The target is a topology modulation protein from Bacillota.

Target sequence: MKIAIIGYSGSGKSTLAKQLSTYYKIPVLFLDKVKFLPNWVYRGLDESRLMVQDFMKNDSWVIDGNYRDFLQRQRLEEATKIIFLDFPRYSCLYRAFKRYRKYKNKTREDMANGCVEKMDFEFINWILREGRTKEIKNHYDEIKKEFADKIVILRNQKEIDLFVLNIVNS

Starting binder: QAPELLTPAELRAFRRVRSKRDYRAWIKAVVRRVGSSGAGSSHIQQVKRDLRAYARRNGLNYD

Predicted structure:
């Protein structure tokens, strides 16, 4: 079982990744933890790619994140299932706000120590506009077309819950 | 941190900034490139902080 989780910021990718990792008892990688060392220090690209490549040697895995430069094509090809969280922008904003309130001044499990998320206009603008450019949408459309046989598109929390329920009952 | 952030074209665009409009366009272009590579929200937040710090170190303060 190899699961790649992609989707818009604020859609709940990391939460789903943890749920699947716990249920299947398989390792999970959060790509933001690959990108960032503690306190927002950037990890080098070559080291980041080696970390992802090494993690993918596991017989089973969950990988959370987009990061095209971190072997995305290989992750999508090797995945037995691709989960695309294609949530509407205002749903993502609401969910990001709830996450901010829950983790205010705390580091999330999917982030390196000291990498604390801020809710400001810059973040809101990313969720609503900058993270939904035509180029980004086209990239997701290409993934949907190329990997149609193994992609699952989830658009709201109800669909996530049903997906998880079907896994548990299967 | 900032030197690895910018392409040569983006450095040239920065040198041509003469207004708040130019400054915003420069940030927008870098964010668009980094976002299209699949950066998450946290990565984008840090990119914006780095760009603003770079601009301030070079005598620009349009924030």
């Amino acid at each position: 079982m190899k699961i790649a989780i992609i989707g818009y910021s604020g859609s709940g990718k990391s939460t789903l990744a943890k749920q699947l990792s716990t249920y299947y008892k398989i390792p999970v990688l959060f790509l933001d933890k690959v990108k960032f060392l503690p306190n927002w220090v950037y990890r080098g690209l070559d080291e980041s790619r080696l970390m992802v490549q090494d993690f993918m040697k596991n017989d089973s895995w969950v990988i959370d994140g987009n990061y095209r430069d971190f072997l995305q094509r290989q992750r999508l090809e090797e995945a037995t299932k691709i989960i695309f969280l294609d949530f509407p922008r205002y749903s993502c904003l609401y969910r990001a706000f709830k996450r901010y309130r829950k983790y205010k001044n705390k580091t999330r499990e999917d982030m390196a120590n000291g990498c604390v998320e801020k809710m400001d206009f810059e973040f809101i603008n990313w969720i609503l506009r900058e993270g939904r450019t035509k180029e980004i949408k086209n990239h997701y459309d290409e993934i949907k077309k190329e990997f149609a046989d193994k992609i699952v598109i989830l658009r709201n929390q109800k669909e996530i819950d049903l997906f998880v329920l079907n896994i548990v009952n299967s | 941190q900032a030197p690895e952030l910018l392409t040569p074209a983006e450095l040239r665009a920065f040198r041509r900034v003469r207004s708040k409009r130019d400054y915003r366009a420069w940030i927008k272009a870098v964010v668009r490139r980094v976002g299209s590579s699949g950066a998450g929200s946290s990565h984008i937040q840090q990119v914006k902080r780095d760009l603003r710090a770079y601009a301030r170190r070079n005598g620009l303060n349009y924030d």

Every structure and binding outcome described here comes from computational prediction, not measurement.

## Round 1: R49A

Here R49A is examined, and predicted binding is essentially unaffected. The binder's R49, in helix 3, only grazes target W40 and K118, and alanine makes no lasting contact. Elsewhere, binder Q45 gains contacts with target K118 and D120, while binder S36 loses target E135. The arginine appears dispensable, and the starting design remains the running best.

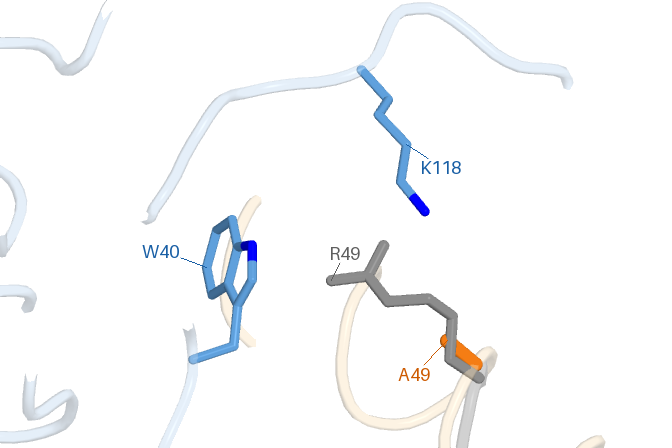
R49A beside target W40 and K118, with the old side chain gray, the new one orange and target residues blue. Here and below, any dashes link polar atoms that lie close in one sampled model; the text counts only contacts that most of the models share.

## Round 2: V31H+G38Y

Variant V31H+G38Y is predicted to lower affinity and is set aside. In helix 2, histidine loses the valine's packing against target E130. In the following loop, tyrosine contacts target K35 and Y67 but gives up the glycine's backbone hydrogen bond to Y67, and the binder shifts. The loop may need glycine's flexibility, though either mutation could be responsible.

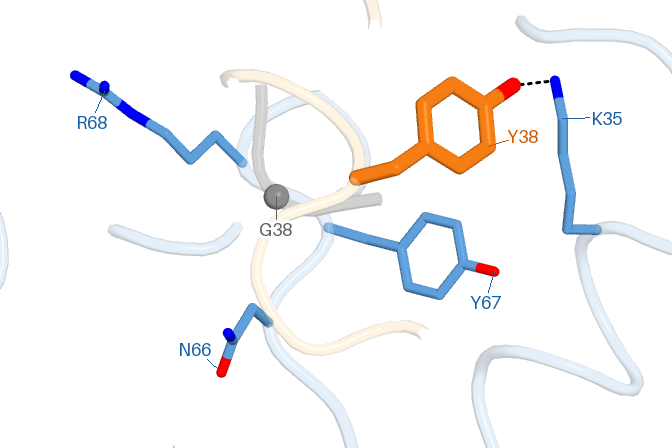
G38Y with target K35, N66, Y67 and R68.

## Round 3: Q45Y

The prediction for Q45Y is that the binder holds the target much as before. Glutamine in helix 3 hydrogen-bonds to the backbone of target K118 and rests against F123. Tyrosine instead lies against target K118 and hydrogen-bonds to D120. This looks like an even exchange, and the binder keeps Q45.

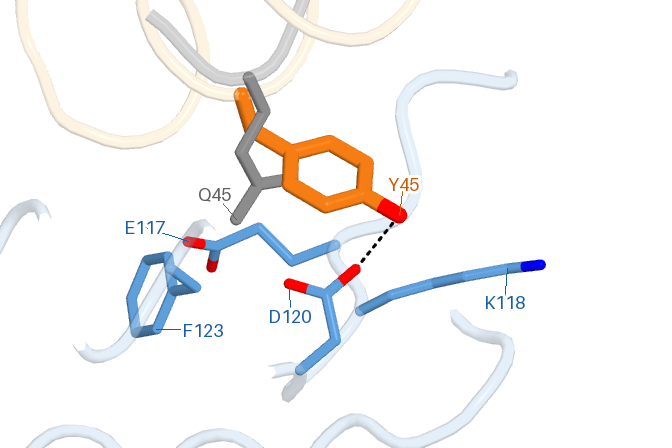
Q45Y with target E117, K118, D120 and F123.

## Round 4: S41A

With S41A, the binder is expected to bind more avidly, and this variant becomes the running best. The helix 3 residue keeps its backbone hydrogen bond to target S9 and its packing against F123, and now also meets W126. Alanine favors a helix and, lacking a hydroxyl, probably suits these aromatic neighbors better. Binder H43 and Q45 gain hydrogen bonds to target Y67 and D120, respectively, although some contacts elsewhere lapse.

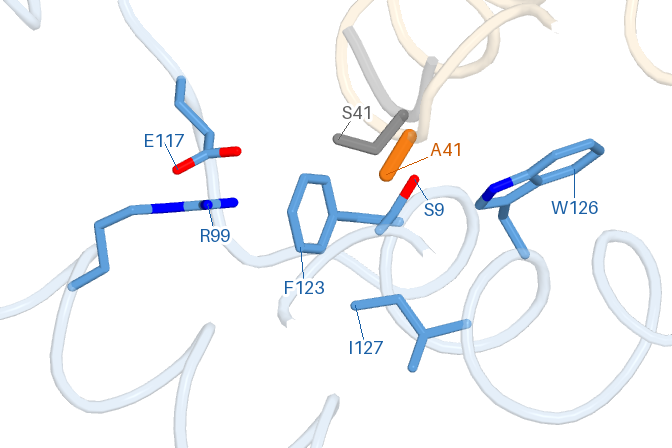
S41A among target residues including S9, F123 and W126.

## Round 5: D50P

The D50P change seems to hurt predicted binding badly and is dropped. Aspartate in helix 3 hydrogen-bonds to and leans against target Y42, whereas the proline variant cannot be placed reliably on the target. Proline cannot supply that side-chain bond and lacks the amide hydrogen a helix relies on, so both contact and helix may suffer.

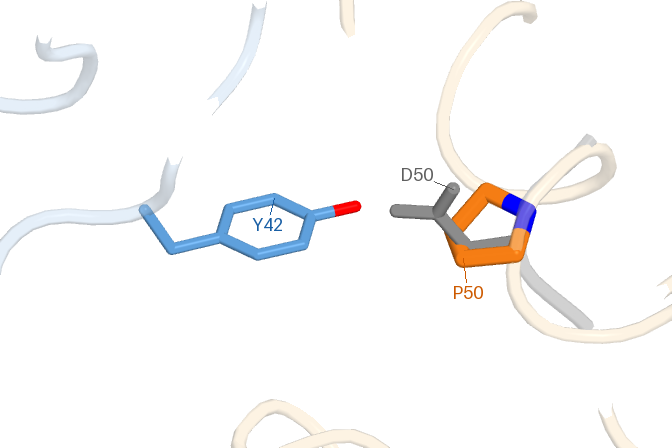
D50P laid onto the earlier design's pose, beside target Y42.

## Round 6: Q46P

Compared with the running best, Q46P produces far looser predicted binding and is not kept. Proline touches target F36 and W40 just as glutamine does, but the binder moves. Despite new contacts elsewhere, binder S42 loses target W40, and binder H43 loses target K35 and F36. A distorted helix 3 is a plausible cause.

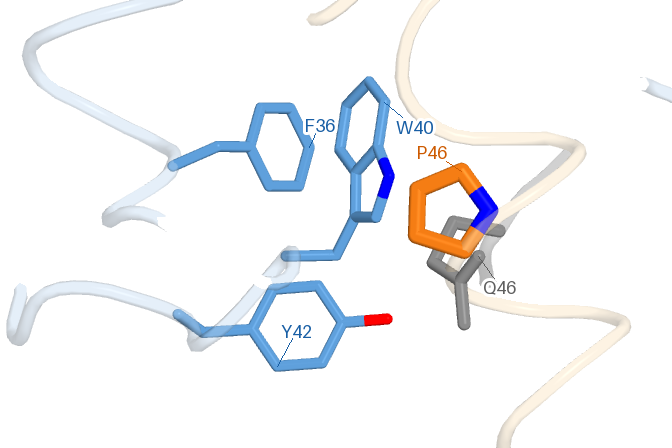
Q46P with target F36, W40 and Y42.

## Round 7: G40L

Here G40L is examined, and modelled binding is greatly diminished, so glycine stays. Binder G40 sits in the loop before helix 3, in glancing contact with target S9, Y67 and W126. With leucine, no dependable bound arrangement emerges. A bulky, branched side chain may simply not fit where the loop approaches the target.

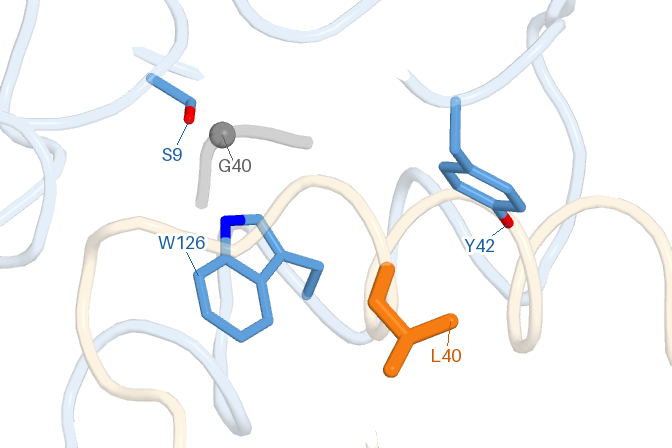
G40L laid onto the earlier design's pose, with target S9, Y42 and W126.

## Round 8: G35W+Q45D

Variant G35W+Q45D is computed to be strongly affinity-lowering and is discarded. Binder G35, in helix 2, brushes target W126 and I136, while binder Q45 engages target K118, D120 and F123. The variant's placement is too uncertain to assign new contacts. Tryptophan may crowd the interface, and aspartate may be repelled by target D120, but the effects cannot be separated.

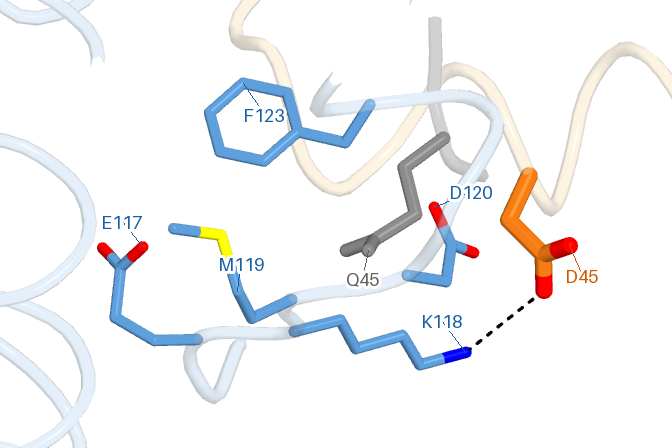
Q45D with target E117, K118, M119, D120 and F123.

## Round 9: S37N+G40S

The prediction for S37N+G40S is better binding, and both mutations join S41A in the running best. At the end of helix 2, asparagine preserves the backbone pairing with target R68, adds hydrogen bonds to the R68 and D69 backbones and the D69 side chain, and packs against D69. In the loop, serine hydrogen-bonds to target D32, which glycine does not. A small polar group apparently fits where leucine does not, though neither mutation is tested alone.

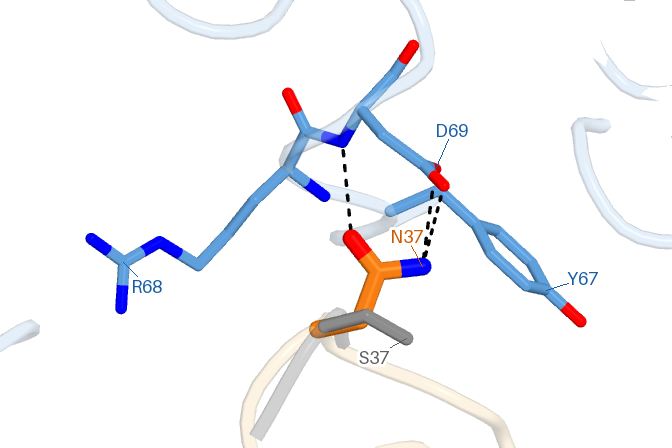
S37N with target Y67, R68 and D69.

## Round 10: N37Q

With N37Q, the binder is expected to bind about as before, so N37 stays. The longer glutamine retains the backbone pairing with target R68 but loses asparagine's additional bonds and its packing against D69. Those contacts thus seem to matter little, hinting that G40S may account for more of the previous round's gain.

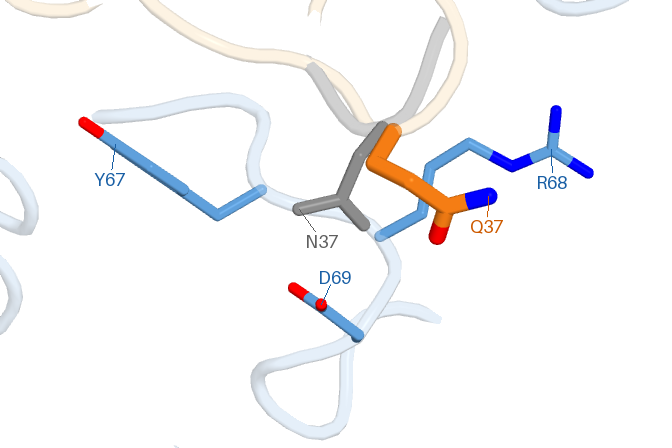
N37Q with target Y67, R68 and D69.

## Round 11: V17I

The V17I change seems to do next to nothing for predicted binding and is not carried forward. Neither valine nor isoleucine at this binder loop position stays in contact with the target, so the extra carbon presumably has no target surface to cover.

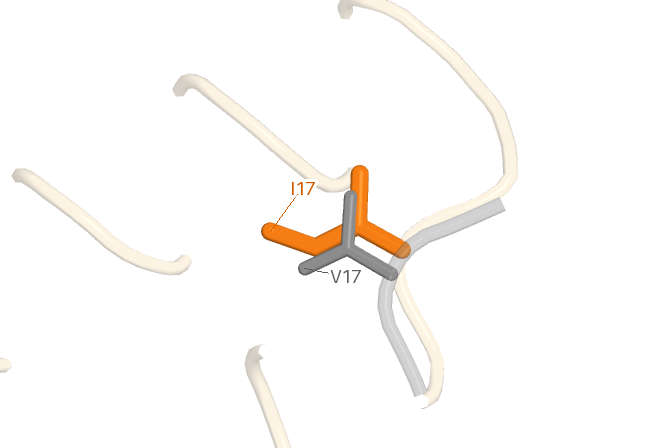
V17I, with no target residue near enough to be drawn.

## Round 12: A41I+I44E

Compared with the running best, A41I+I44E produces much looser modelled binding, and both helix 3 mutations are dropped. Binder I41 still meets target F123 and W126 but loses alanine's backbone hydrogen bond to S9. Binder E44 lies against target W126 as isoleucine does, but brings a negative charge close to E130. Crowding at position 41, repulsion at position 44, or both could explain the loss.

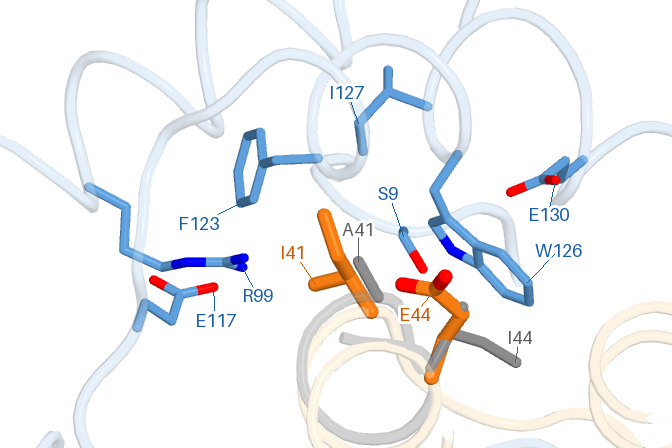
A41I+I44E among target residues including S9, F123, W126 and E130.

## Round 13: R32T+G35M

Here R32T+G35M, in helix 2, is examined. Predicted binding is sharply diminished, and the pair is not kept. Threonine loses the arginine's faint contact with target E135, while methionine packs against target W126, T133 and I136, going well beyond glycine's light touch. However, binder S36, Q45 and K48 lose contacts with target E135, D120 and E122, respectively. Bulk at position 35 may unsettle the wider interface, but R32T could also contribute.

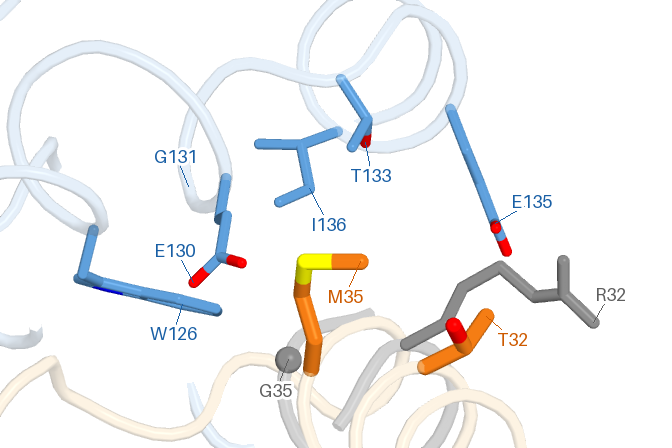
R32T+G35M among target residues including W126, T133, E135 and I136.

## Round 14: R49A

Variant R49A, now made in a binder carrying S37N+G40S+S41A, is predicted to preserve affinity. As in round 1, arginine only skims target W40 and K118, and alanine has no steady partner. Agreement across both backgrounds suggests that this side chain adds little. The running best is unchanged.

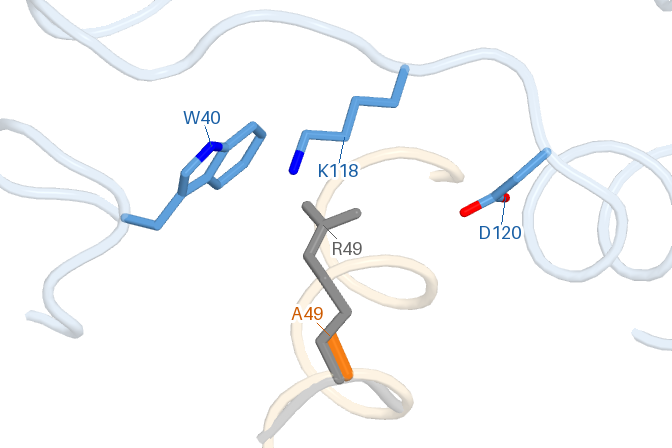
R49A with target W40, K118 and D120.

## Round 15: Q1R

The prediction for Q1R is no real difference in binding, so Q1 stays. Glutamine at the binder's N-terminus rests against target Y42, which arginine scarcely reaches. Chain ends are often mobile, which may be why weakening this contact costs so little.

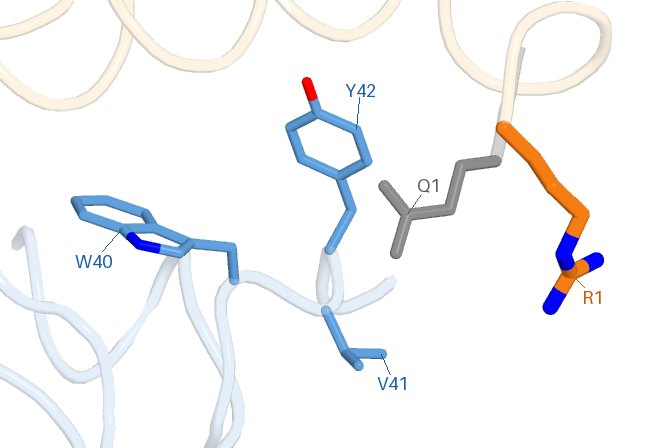
Q1R with target W40, V41 and Y42.

## Round 16: I44V

With I44V, the binder is expected to hold the target about as well as before, and it keeps I44. Both side chains pack against target W126 from helix 3. The smaller valine apparently supplies enough nonpolar surface, without the charge that glutamate places near target E130.

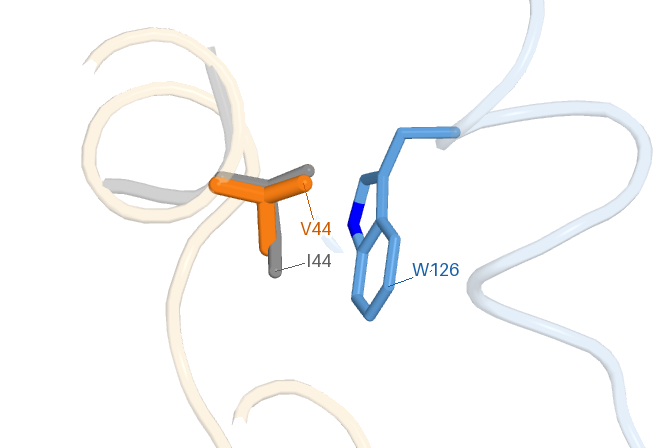
I44V beside target W126.

## Round 17: L5F

The L5F change seems to help predicted binding and enters the running best. Leucine in the binder's N-terminal loop hardly reaches target Y42. Phenylalanine packs against it, while binder Q1 gives up its own contact there. An aromatic ring probably offers the tyrosine a broader, flatter partner.

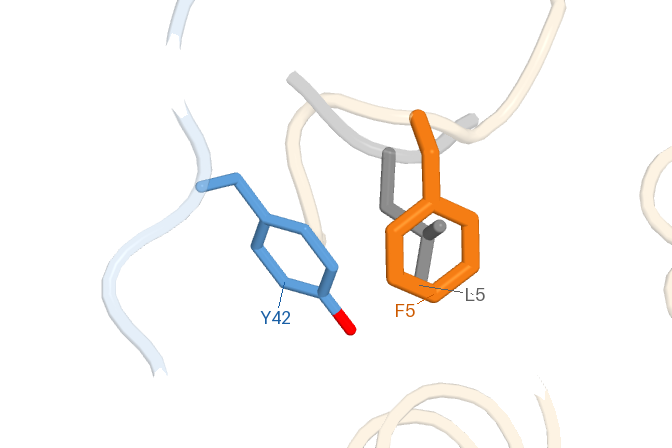
L5F beside target Y42.

## What the predictions favor

The best design overall carries L5F+S37N+G40S+S41A. It is predicted to bind far better than the start, with a confidently modelled interface.

Final binder: QAPEFLTPAELRAFRRVRSKRDYRAWIKAVVRRVGSNGASASHIQQVKRDLRAYARRNGLNYD

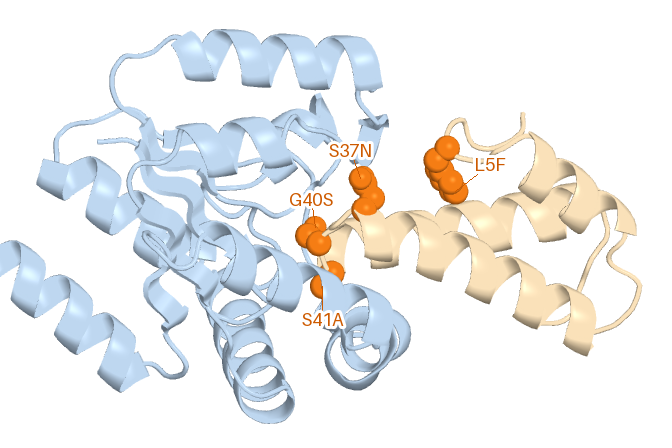
The whole final complex, with the target pale blue, the binder pale orange and the side chains of L5F+S37N+G40S+S41A as orange spheres.

The predictions favor an interface carried by the end of helix 2, the following loop and helix 3. Binder N37, G38 and A41 make backbone hydrogen bonds to target R68, Y67 and S9, respectively. Position 37 accepts asparagine or glutamine, and glycine is the safer choice at 38. Position 40 appears to suit a small hydrogen-bond donor facing target D32.

Target F123 and W126 favor modest nonpolar partners: alanine at binder position 41, and isoleucine or valine at 44. Binder S42, H43 and Q46 cover the patch around target F36 and W40, while an aromatic ring at binder position 5 and hydrogen-bonding aspartate at 50 engage target Y42. Binder position 45 takes glutamine or tyrosine. The binder's basic R32, K48 and R52 form salt bridges with the target's glutamates, though their individual worth is untested. Binder positions 1, 17 and 49 tolerate the mutations tried.

The predictions argue against proline within helix 3 and leucine at position 40. Less certainly, because the evidence comes from paired mutations, they also disfavor bulk at binder positions 35, 38 and 41, and negative charge at 44 and 45, close to the target's own acidic residues.